The target was a type II toxin-antitoxin system HicB family antitoxin from Streptococcus.

Target sequence: MKKHYPAIISYDNEDKRYYADFPDFKGSVFTDGETYEEILTRAESVLKLMVLEYLETGRELPEPEFSNKAQDGETVVSVGVWLTPLQDKAAQQIVRKNTSLPRWLATEAADAGYNFSEVLRFALLEKLGYSLQEGQYHKAEPAKVNK

Starting nanobody, numbered sequentially along the chain: QVQLVESGGGLVQAGDSLRLSCAASGRTSSLRAMAWFRQAPGKEREFVAAITLRRGSTYYADSVRGRFTISKDNAKNTVNLRMNSLKSEDTAIYYCAAVGRLFFVKLDDEDFYNYWGQGTQVTVSS

Predicted starting complex, target first:
Amino acid sequence: MKKHYPAIISYDNEDKRYYADFPDFKGSVFTDGETYEEILTRAESVLKLMVLEYLETGRELPEPEFSNKAQDGETVVSVGVWLTPLQDKAAQQIVRKNTSLPRWLATEAADAGYNFSEVLRFALLEKLGYSLQEGQYHKAEPAKVNK
Amino acid sequence: QVQLVESGGGLVQAGDSLRLSCAASGRTSSLRAMAWFRQAPGKEREFVAAITLRRGSTYYADSVRGRFTISKDNAKNTVNLRMNSLKSEDTAIYYCAAVGRLFFVKLDDEDFYNYWGQGTQVTVSS
């Protein structure tokens, strides 16, 4: 499920930066950037972080209110967030998958003390182009799968 | 550096009104938000109200919503807290706080604020 929230975008001529505010989130979340493209990217990231915090703490997400009016010189943009991946991340769900290995491989890996589930998880994340930093998965660059 | 100086505290009776002011000086152009926190004797410091300096959006703790009003005066680099219908439970040291540029800010979380005043005492007698 994808959910959208309005972000109020403004530009401050004094410090030459764009600002984004999310009025639906009480306790207010805001960020800034040097360019319009940067502020849009940051707004997406900030929305993900705030939604994740709500889900991790069991708080109900606020309902978006798009009728909120921007002040003069402000622009309202709709920022989307995919809830299902964040709900899974917040719950840290583990799914069991049956798999088969050649006997010699399973024996050698077990003798070496590997945890099969951890090795599989790490290998899949790497193949999909993810790396883990500070508890978050980042898609660093497209992985090239060699045979 | 930013310095914050609170003023307007004092002794009042329950039901009275009081106005606190916080003057910011120094490199104030980088400030993004200002807030009031308070600490009663023997209690942890708690959020009272916040205002964003660019857009002027306001946020209040539930215990003060409808009684307190935060406002800004851009010309004087000040933030004011008008406190109406004061109760004895409002007795506390009130601290002004400010935050500069961060990736994102939770306005009701004291850990996000970089600059703090020394506080002003508000005492509400019954």

All structures and binding effects described here were computed, and none was measured.

## Step 1: R32→Y and R54→I

Together, R32→Y in CDR1 and R54→I in CDR2 were predicted to impair binding relative to the starting nanobody. Both arginines had rested against target Y19, with R32 forming a salt bridge to target D32 and R54 pairing with target D12 and D15. The variant could not be placed reliably, so its contacts were unknown, but removing positive charges beside an acidic patch was a plausible cause. The starting design remained the running best.

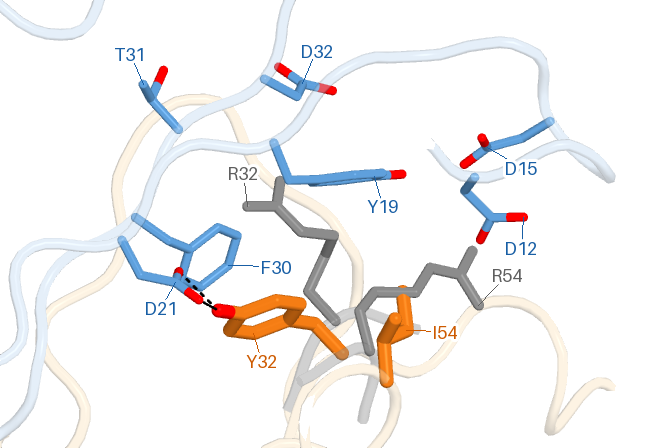
R32→Y and R54→I near target D12, D15, Y19 and D32, with old side chains gray, new ones orange and target residues blue. Dashes in these pictures mark polar contacts in a single prediction; the discussion ignores those that don't recur across predictions.

## Step 2: Y59→K and F103→P

With Y59→K in CDR2 and F103→P in CDR3, the nanobody came out behind in the prediction. Y59 had lain against target K26 and G27, and F103 against target R42, V46 and L49. No trustworthy binding position emerged for the variant. Lysine may have been repelled by target K26, while proline removed both an aromatic ring and a backbone hydrogen-bond donor. Neither mutation was kept.

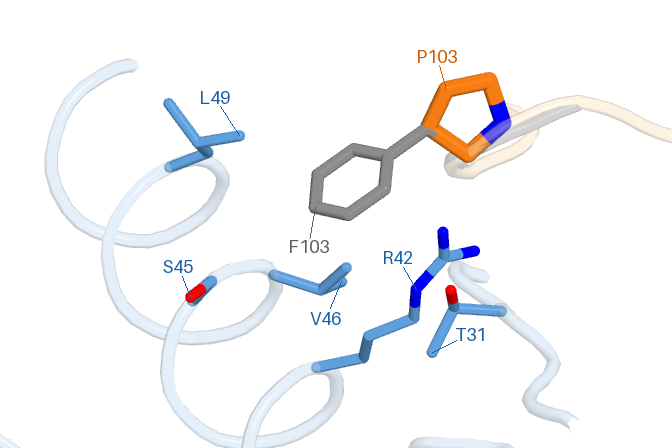
F103→P near target R42, V46 and L49, with the variant superimposed on the earlier design's pose.

## Step 3: R55→S and R101→F

Combining R55→S in CDR2 with R101→F in CDR3 gave a far poorer predicted binder. R55 had touched target I8, hydrogen-bonded through the backbone to target Q71 and formed a salt bridge with target E74. R101 had paired with target D15 and D32, despite the nearby positive charge of target R17. The new complex was too uncertain to inspect, but lost charge pairing was again a likely explanation. The starting sequence stood.

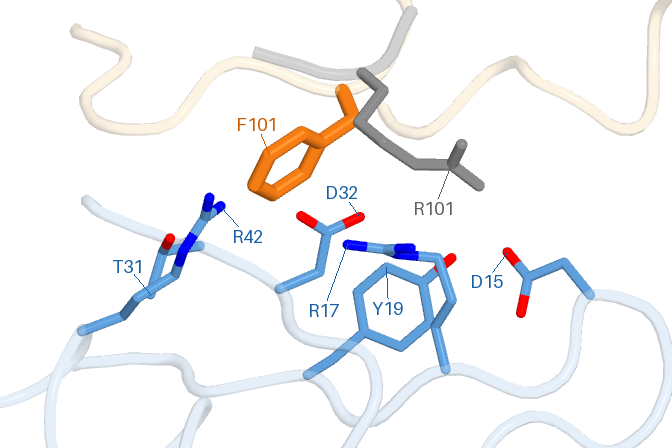
R101→F near target D15, R17 and D32, with the variant overlaid on the earlier design's pose.

## Step 4: F104→Y

The single CDR3 mutation F104→Y was predicted to improve binding. Phenylalanine had contacted V46 and L49 on a target helix; tyrosine retained these and also reached target V29 and M50. Elsewhere, binder T52 met target F30 and binder Y59 gained a hydrogen bond to the backbone of target G27, although binder K106 and L107 lost some packing. The hydroxyl-bearing ring seemed to fit this hydrophobic surface more fully. This variant became the running best.

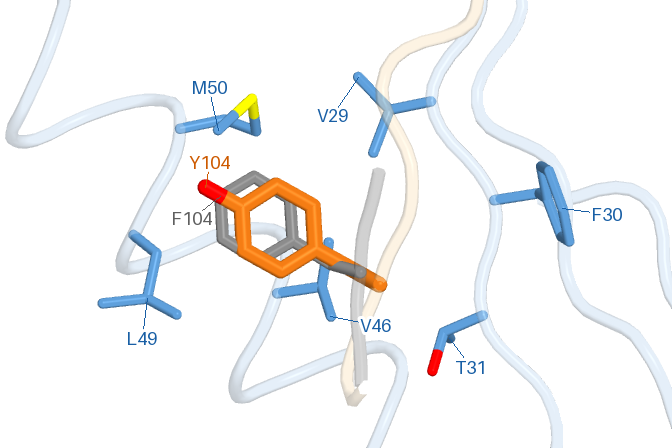
F104→Y with target V29, V46, L49 and M50.

## Step 5: R54→V and V105→I

R54→V, made alongside V105→I in CDR3, was predicted to destabilize the complex. Valine at 54 still touched target D12 and Y19 but could not reproduce arginine's salt bridges to target D12, E14 and D15. V105 had leaned on target F30 and shared a backbone hydrogen bond with it, whereas isoleucine only grazed target S28 and V29. Either loss could have mattered, and both mutations were dropped.

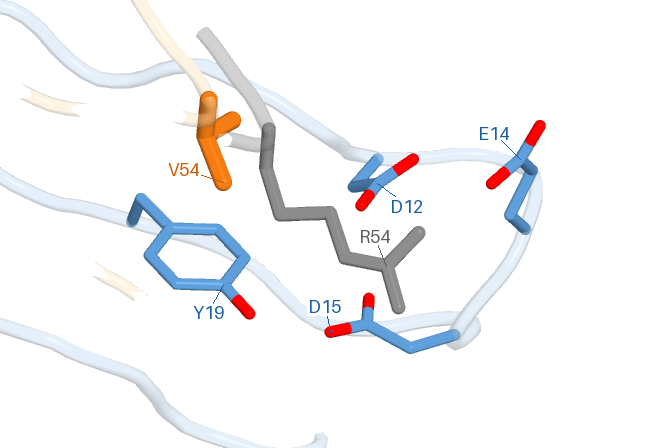
R54→V beside target D12, E14, D15 and Y19.

## Step 6: R55→Y and Y104→L

The variant carrying R55→Y and Y104→L came out far behind the running best in the prediction. The nanobody shifted, and position 55 exchanged its salt bridge to target E74 for a hydrogen bond to target D21 and contact with target P23, K26 and G27. Leucine at 104 kept target L49 and M50 but lost V29 and V46. The new contacts apparently failed to offset the missing charge and reduced hydrophobic coverage, and the pair was discarded.

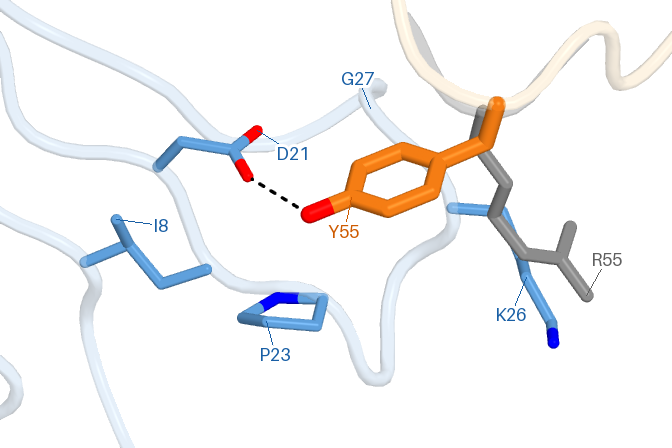
R55→Y near target D21, P23, K26 and G27, with the old binder superimposed on the new pose.

## Step 7: L102→R and Y104→F

In CDR3, L102→R and the reversion Y104→F were jointly predicted to diminish binding. Position 102 stayed marginal, brushing target T31 instead of D32. Phenylalanine at 104 held target V46 and M50 but lost V29 and L49, and the hydrogen bond from binder Y59 to target G27 disappeared. This agreed with the preference for tyrosine in step 4, though the arginine could also have contributed. The running best was unchanged.

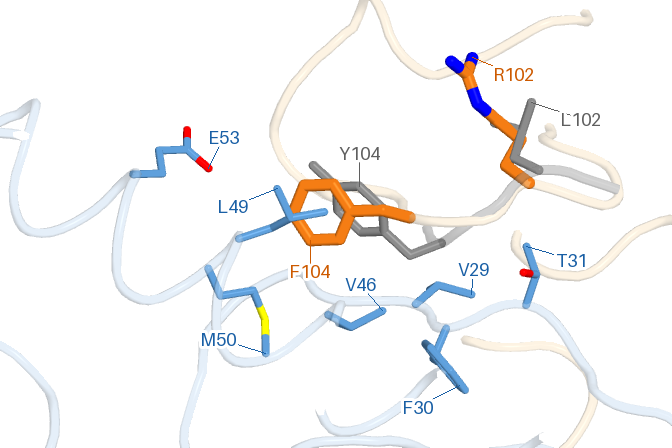
Y104→F and L102→R with target V29, T31, V46, L49 and M50.

## Step 8: R54→K and D111→G

A better predicted binder resulted from R54→K together with D111→G in CDR3. Lysine preserved contact with target D12 and Y19 and the salt bridge to target D15, but not the bridges to D12 and E14. Binder position 111 had no consistent target contact before or after. The contacts therefore did not explain the gain, although they suggested that lysine could supply the charge this acidic patch favored. Both mutations were carried forward.

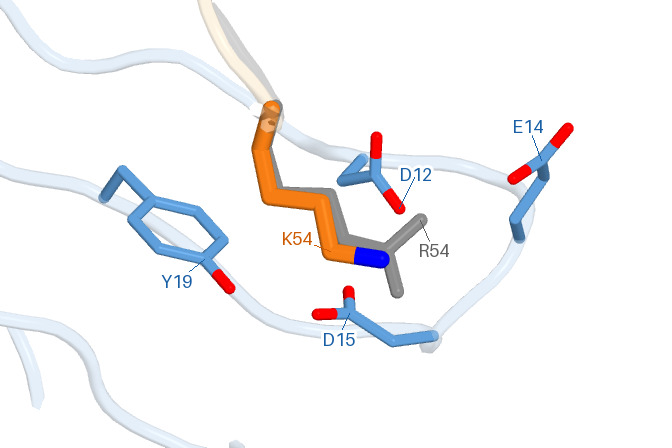
R54→K beside target D12, E14, D15 and Y19.

## Step 9: L102→A

On its own, L102→A left predicted binding essentially unchanged. Leucine and alanine each only skimmed target D32, so the larger side chain seemed to contribute little. Salt bridges from binder R32 to target D15 and from binder R101 to target D32 disappeared without evident cost. The running best retained leucine.

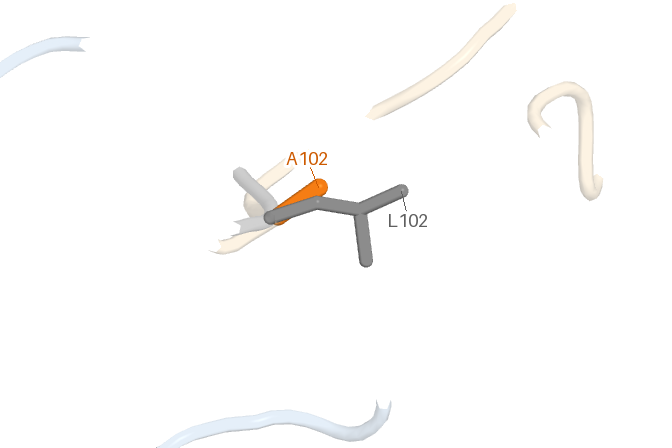
L102→A, with the old binder overlaid on the new pose and no target residue near enough to draw.

## Step 10: K106→L and N114→S

The CDR3 mutations K106→L and N114→S were predicted to boost binding. K106 had touched target V29 and paired with target E53, but it also sat near the like charge of target R59. Leucine instead nestled against target M50, E53 and Y54, while binder position 114 made no lasting contact in either form.

The nanobody shifted, bringing its framework residue F47 against target K26 and letting its S57 hydrogen-bond to target D21, while binder R32 lost its polar links to target D15 and Y19. Replacing mixed electrostatics with nonpolar packing at 106 was a plausible source of the gain, though that mutation was not tested alone. Both entered the running best.

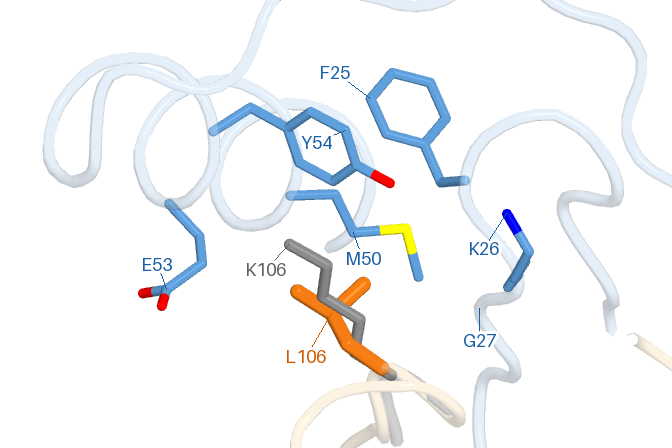
K106→L near target M50, E53 and Y54, with the old binder superimposed on the new pose.

## Step 11: V105→H

V105→H made the nanobody a poorer predicted binder. Histidine still touched target F30 but lacked valine's backbone hydrogen bond to target S28. The binder moved, and the backbone bond between its F103 and target F30 also broke. Because β-branched valine favors an extended backbone, it may have held CDR3 in register with the target strand, although step 5 hinted that branching alone was not enough. Valine stayed.

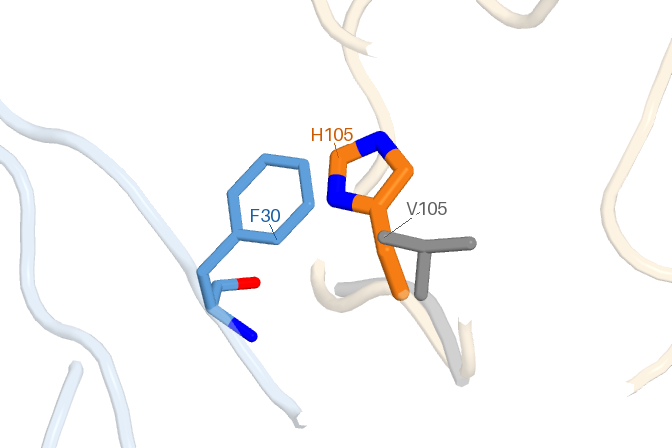
V105→H beside target F30, with the old binder overlaid on the new pose.

## Step 12: R32→F and S57→N

Pairing R32→F with S57→N in CDR2 was predicted to impair binding severely. R32 had rested on target F30, whereas phenylalanine scarcely reached target S28. Asparagine at 57 lost serine's hydrogen bond to target D21. As the nanobody shifted, its R55 lost packing against target I8 and E74, and its Y59 left target P23. The disruption seemed to spread through CDR2, but could not be assigned to either mutation. Both were set aside.

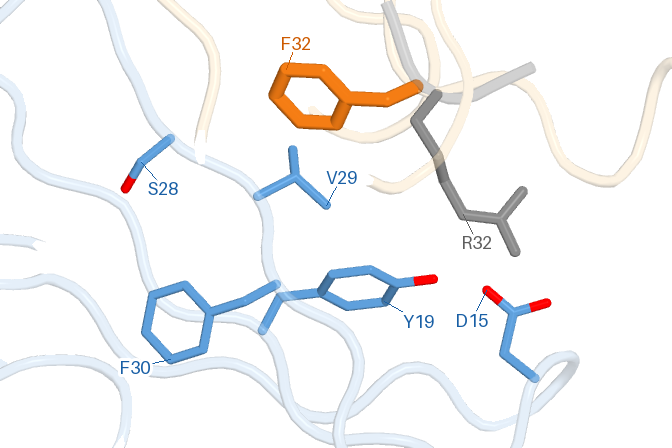
R32→F with target Y19, S28 and F30.

## Step 13: L102→P and F112→L

L102→P and F112→L, both in CDR3, were predicted to destabilize the complex greatly. Position 102 remained in only glancing contact around target F30, and the previously unengaged position 112 gained a backbone hydrogen bond to target N115. However, binder F103 lost its backbone bond to target F30, and binder F47 and Y59 lost contact with target K26 and P23, respectively. Since alanine had been tolerated at 102, proline's backbone restriction was a likelier cause than the loss of leucine. Neither mutation was retained.

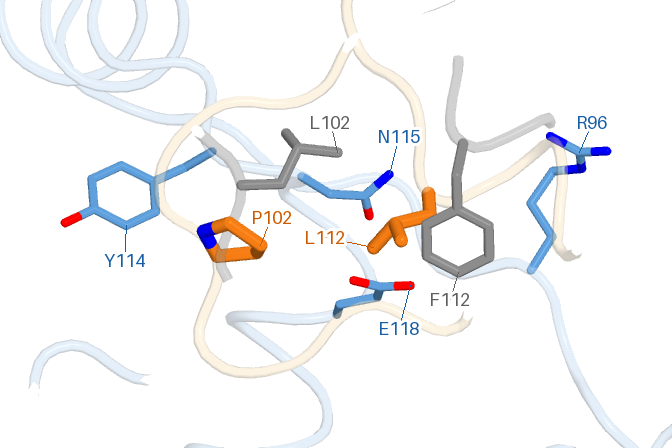
L102→P and F112→L near target Y114, N115 and E118.

## Step 14: R55→K and F112→W

The combination of R55→K and F112→W came out behind in the prediction. Lysine kept the salt bridge to target E74 and added one to target D21, but gave up arginine's packing against target I8 and E74 for target S10 and D21. Tryptophan gained contact with target E118, while binder K54 lost its bridge to target D15. These mixed changes offered no clear explanation, though arginine's broad guanidinium group may have fitted better. The running best stood.

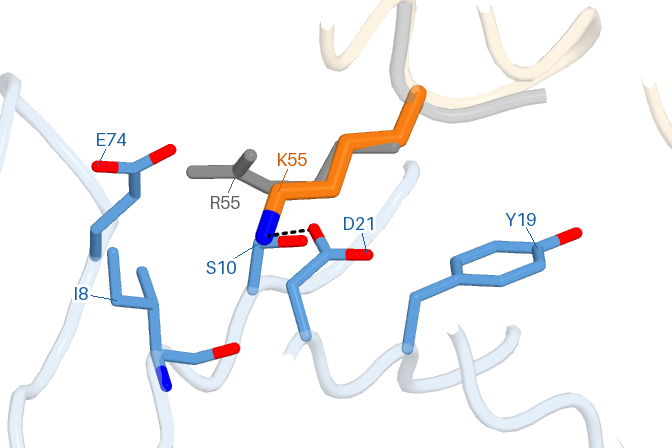
R55→K near target I8, S10, D21 and E74, with the old binder superimposed on the new pose.

## Step 15: L102→A and D109→N

L102→A, this time accompanied by D109→N in CDR3, was predicted to stabilize the complex. D109 had placed a negative charge near target E53; the similarly shaped but neutral asparagine hydrogen-bonded to it instead. Alanine at 102 made only light contact with target F30, Y114 and E118, while neighboring binder F103 gained packing and a backbone hydrogen bond with target E118. Step 9 pointed toward relief of repulsion as the main benefit, although alanine had been tested there in a different background. Both mutations were kept.

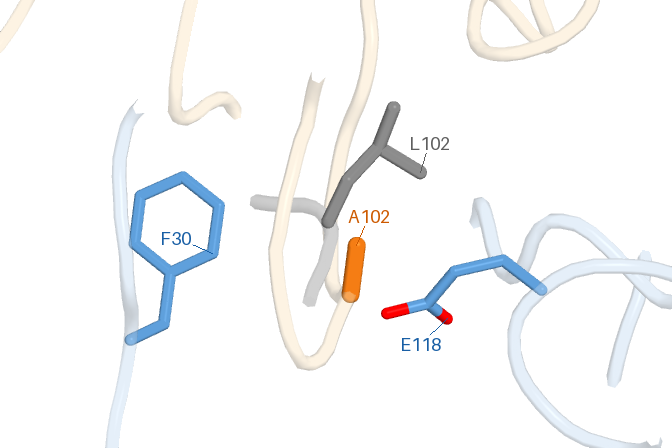
L102→A with target F30 and E118.

## Step 16: Y59→F and Y104→F

Removing hydroxyl groups through Y59→F and Y104→F was predicted to diminish binding. Position 59 kept target K26 but lost target P23. Position 104 still covered target V46, L49 and M50, yet lost its packing and backbone hydrogen bond with target E118, which binder F112 also ceased to touch. The hydroxyls may have helped seat the rings, as step 4 had suggested for position 104. Both tyrosines were retained.

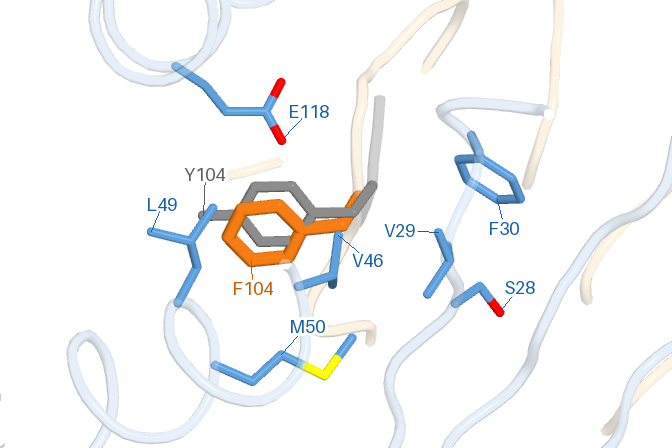
Y104→F with target V46, L49, M50 and E118.

## What the predictions favored

The best design was that of step 15, a far better predicted binder than the starting nanobody, with a confidently modelled interface. It carried R54→K, L102→A, F104→Y, K106→L, D109→N, D111→G and N114→S.

Final sequence: QVQLVESGGGLVQAGDSLRLSCAASGRTSSLRAMAWFRQAPGKEREFVAAITLKRGSTYYADSVRGRFTISKDNAKNTVNLRMNSLKSEDTAIYYCAAVGRAFYVLLDNEGFYSYWGQGTQVTVSS

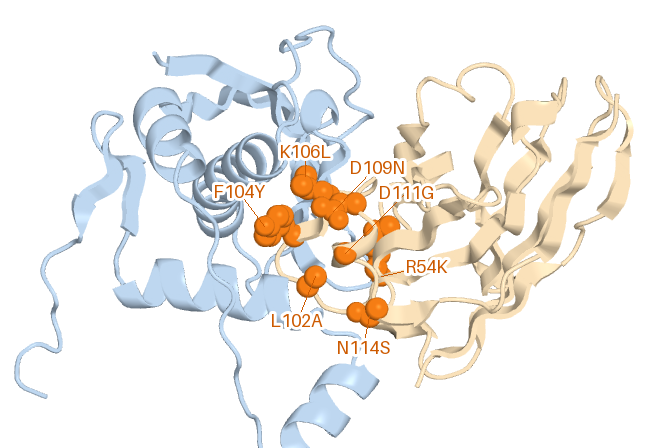
The whole final complex, with the target pale blue, the binder pale orange and side chains that differ from the start as orange spheres.

The predictions favored a CDR3 that combined backbone pairing with hydrophobic packing. Binder F103, V105 and L107 hydrogen-bonded to the backbones of target F30, S28 and K26, respectively. The ring of F103 lay against target E118, V119 and F122, tyrosine was preferred at 104 over target V46, L49 and M50, and leucine at 106 suited target M50 and Y54. Near target E53, a neutral hydrogen-bond donor at 109 appeared preferable to an acid.

In CDR2, the favored design had a positive charge at 54 for target E14 and D15, arginine at 55 for target I8 and E74, a small polar serine at 57 for target D21, and tyrosine at 59 for target P23 and K26. Binder R32 was also best left in place. Most of these preferences were inferred from paired mutations. Within that limit, the predictions argued against removing the positive charges facing the target's acidic residues, replacing Y104, or disturbing the CDR3 backbone with proline at 102 or 103 or a bulkier residue at 105.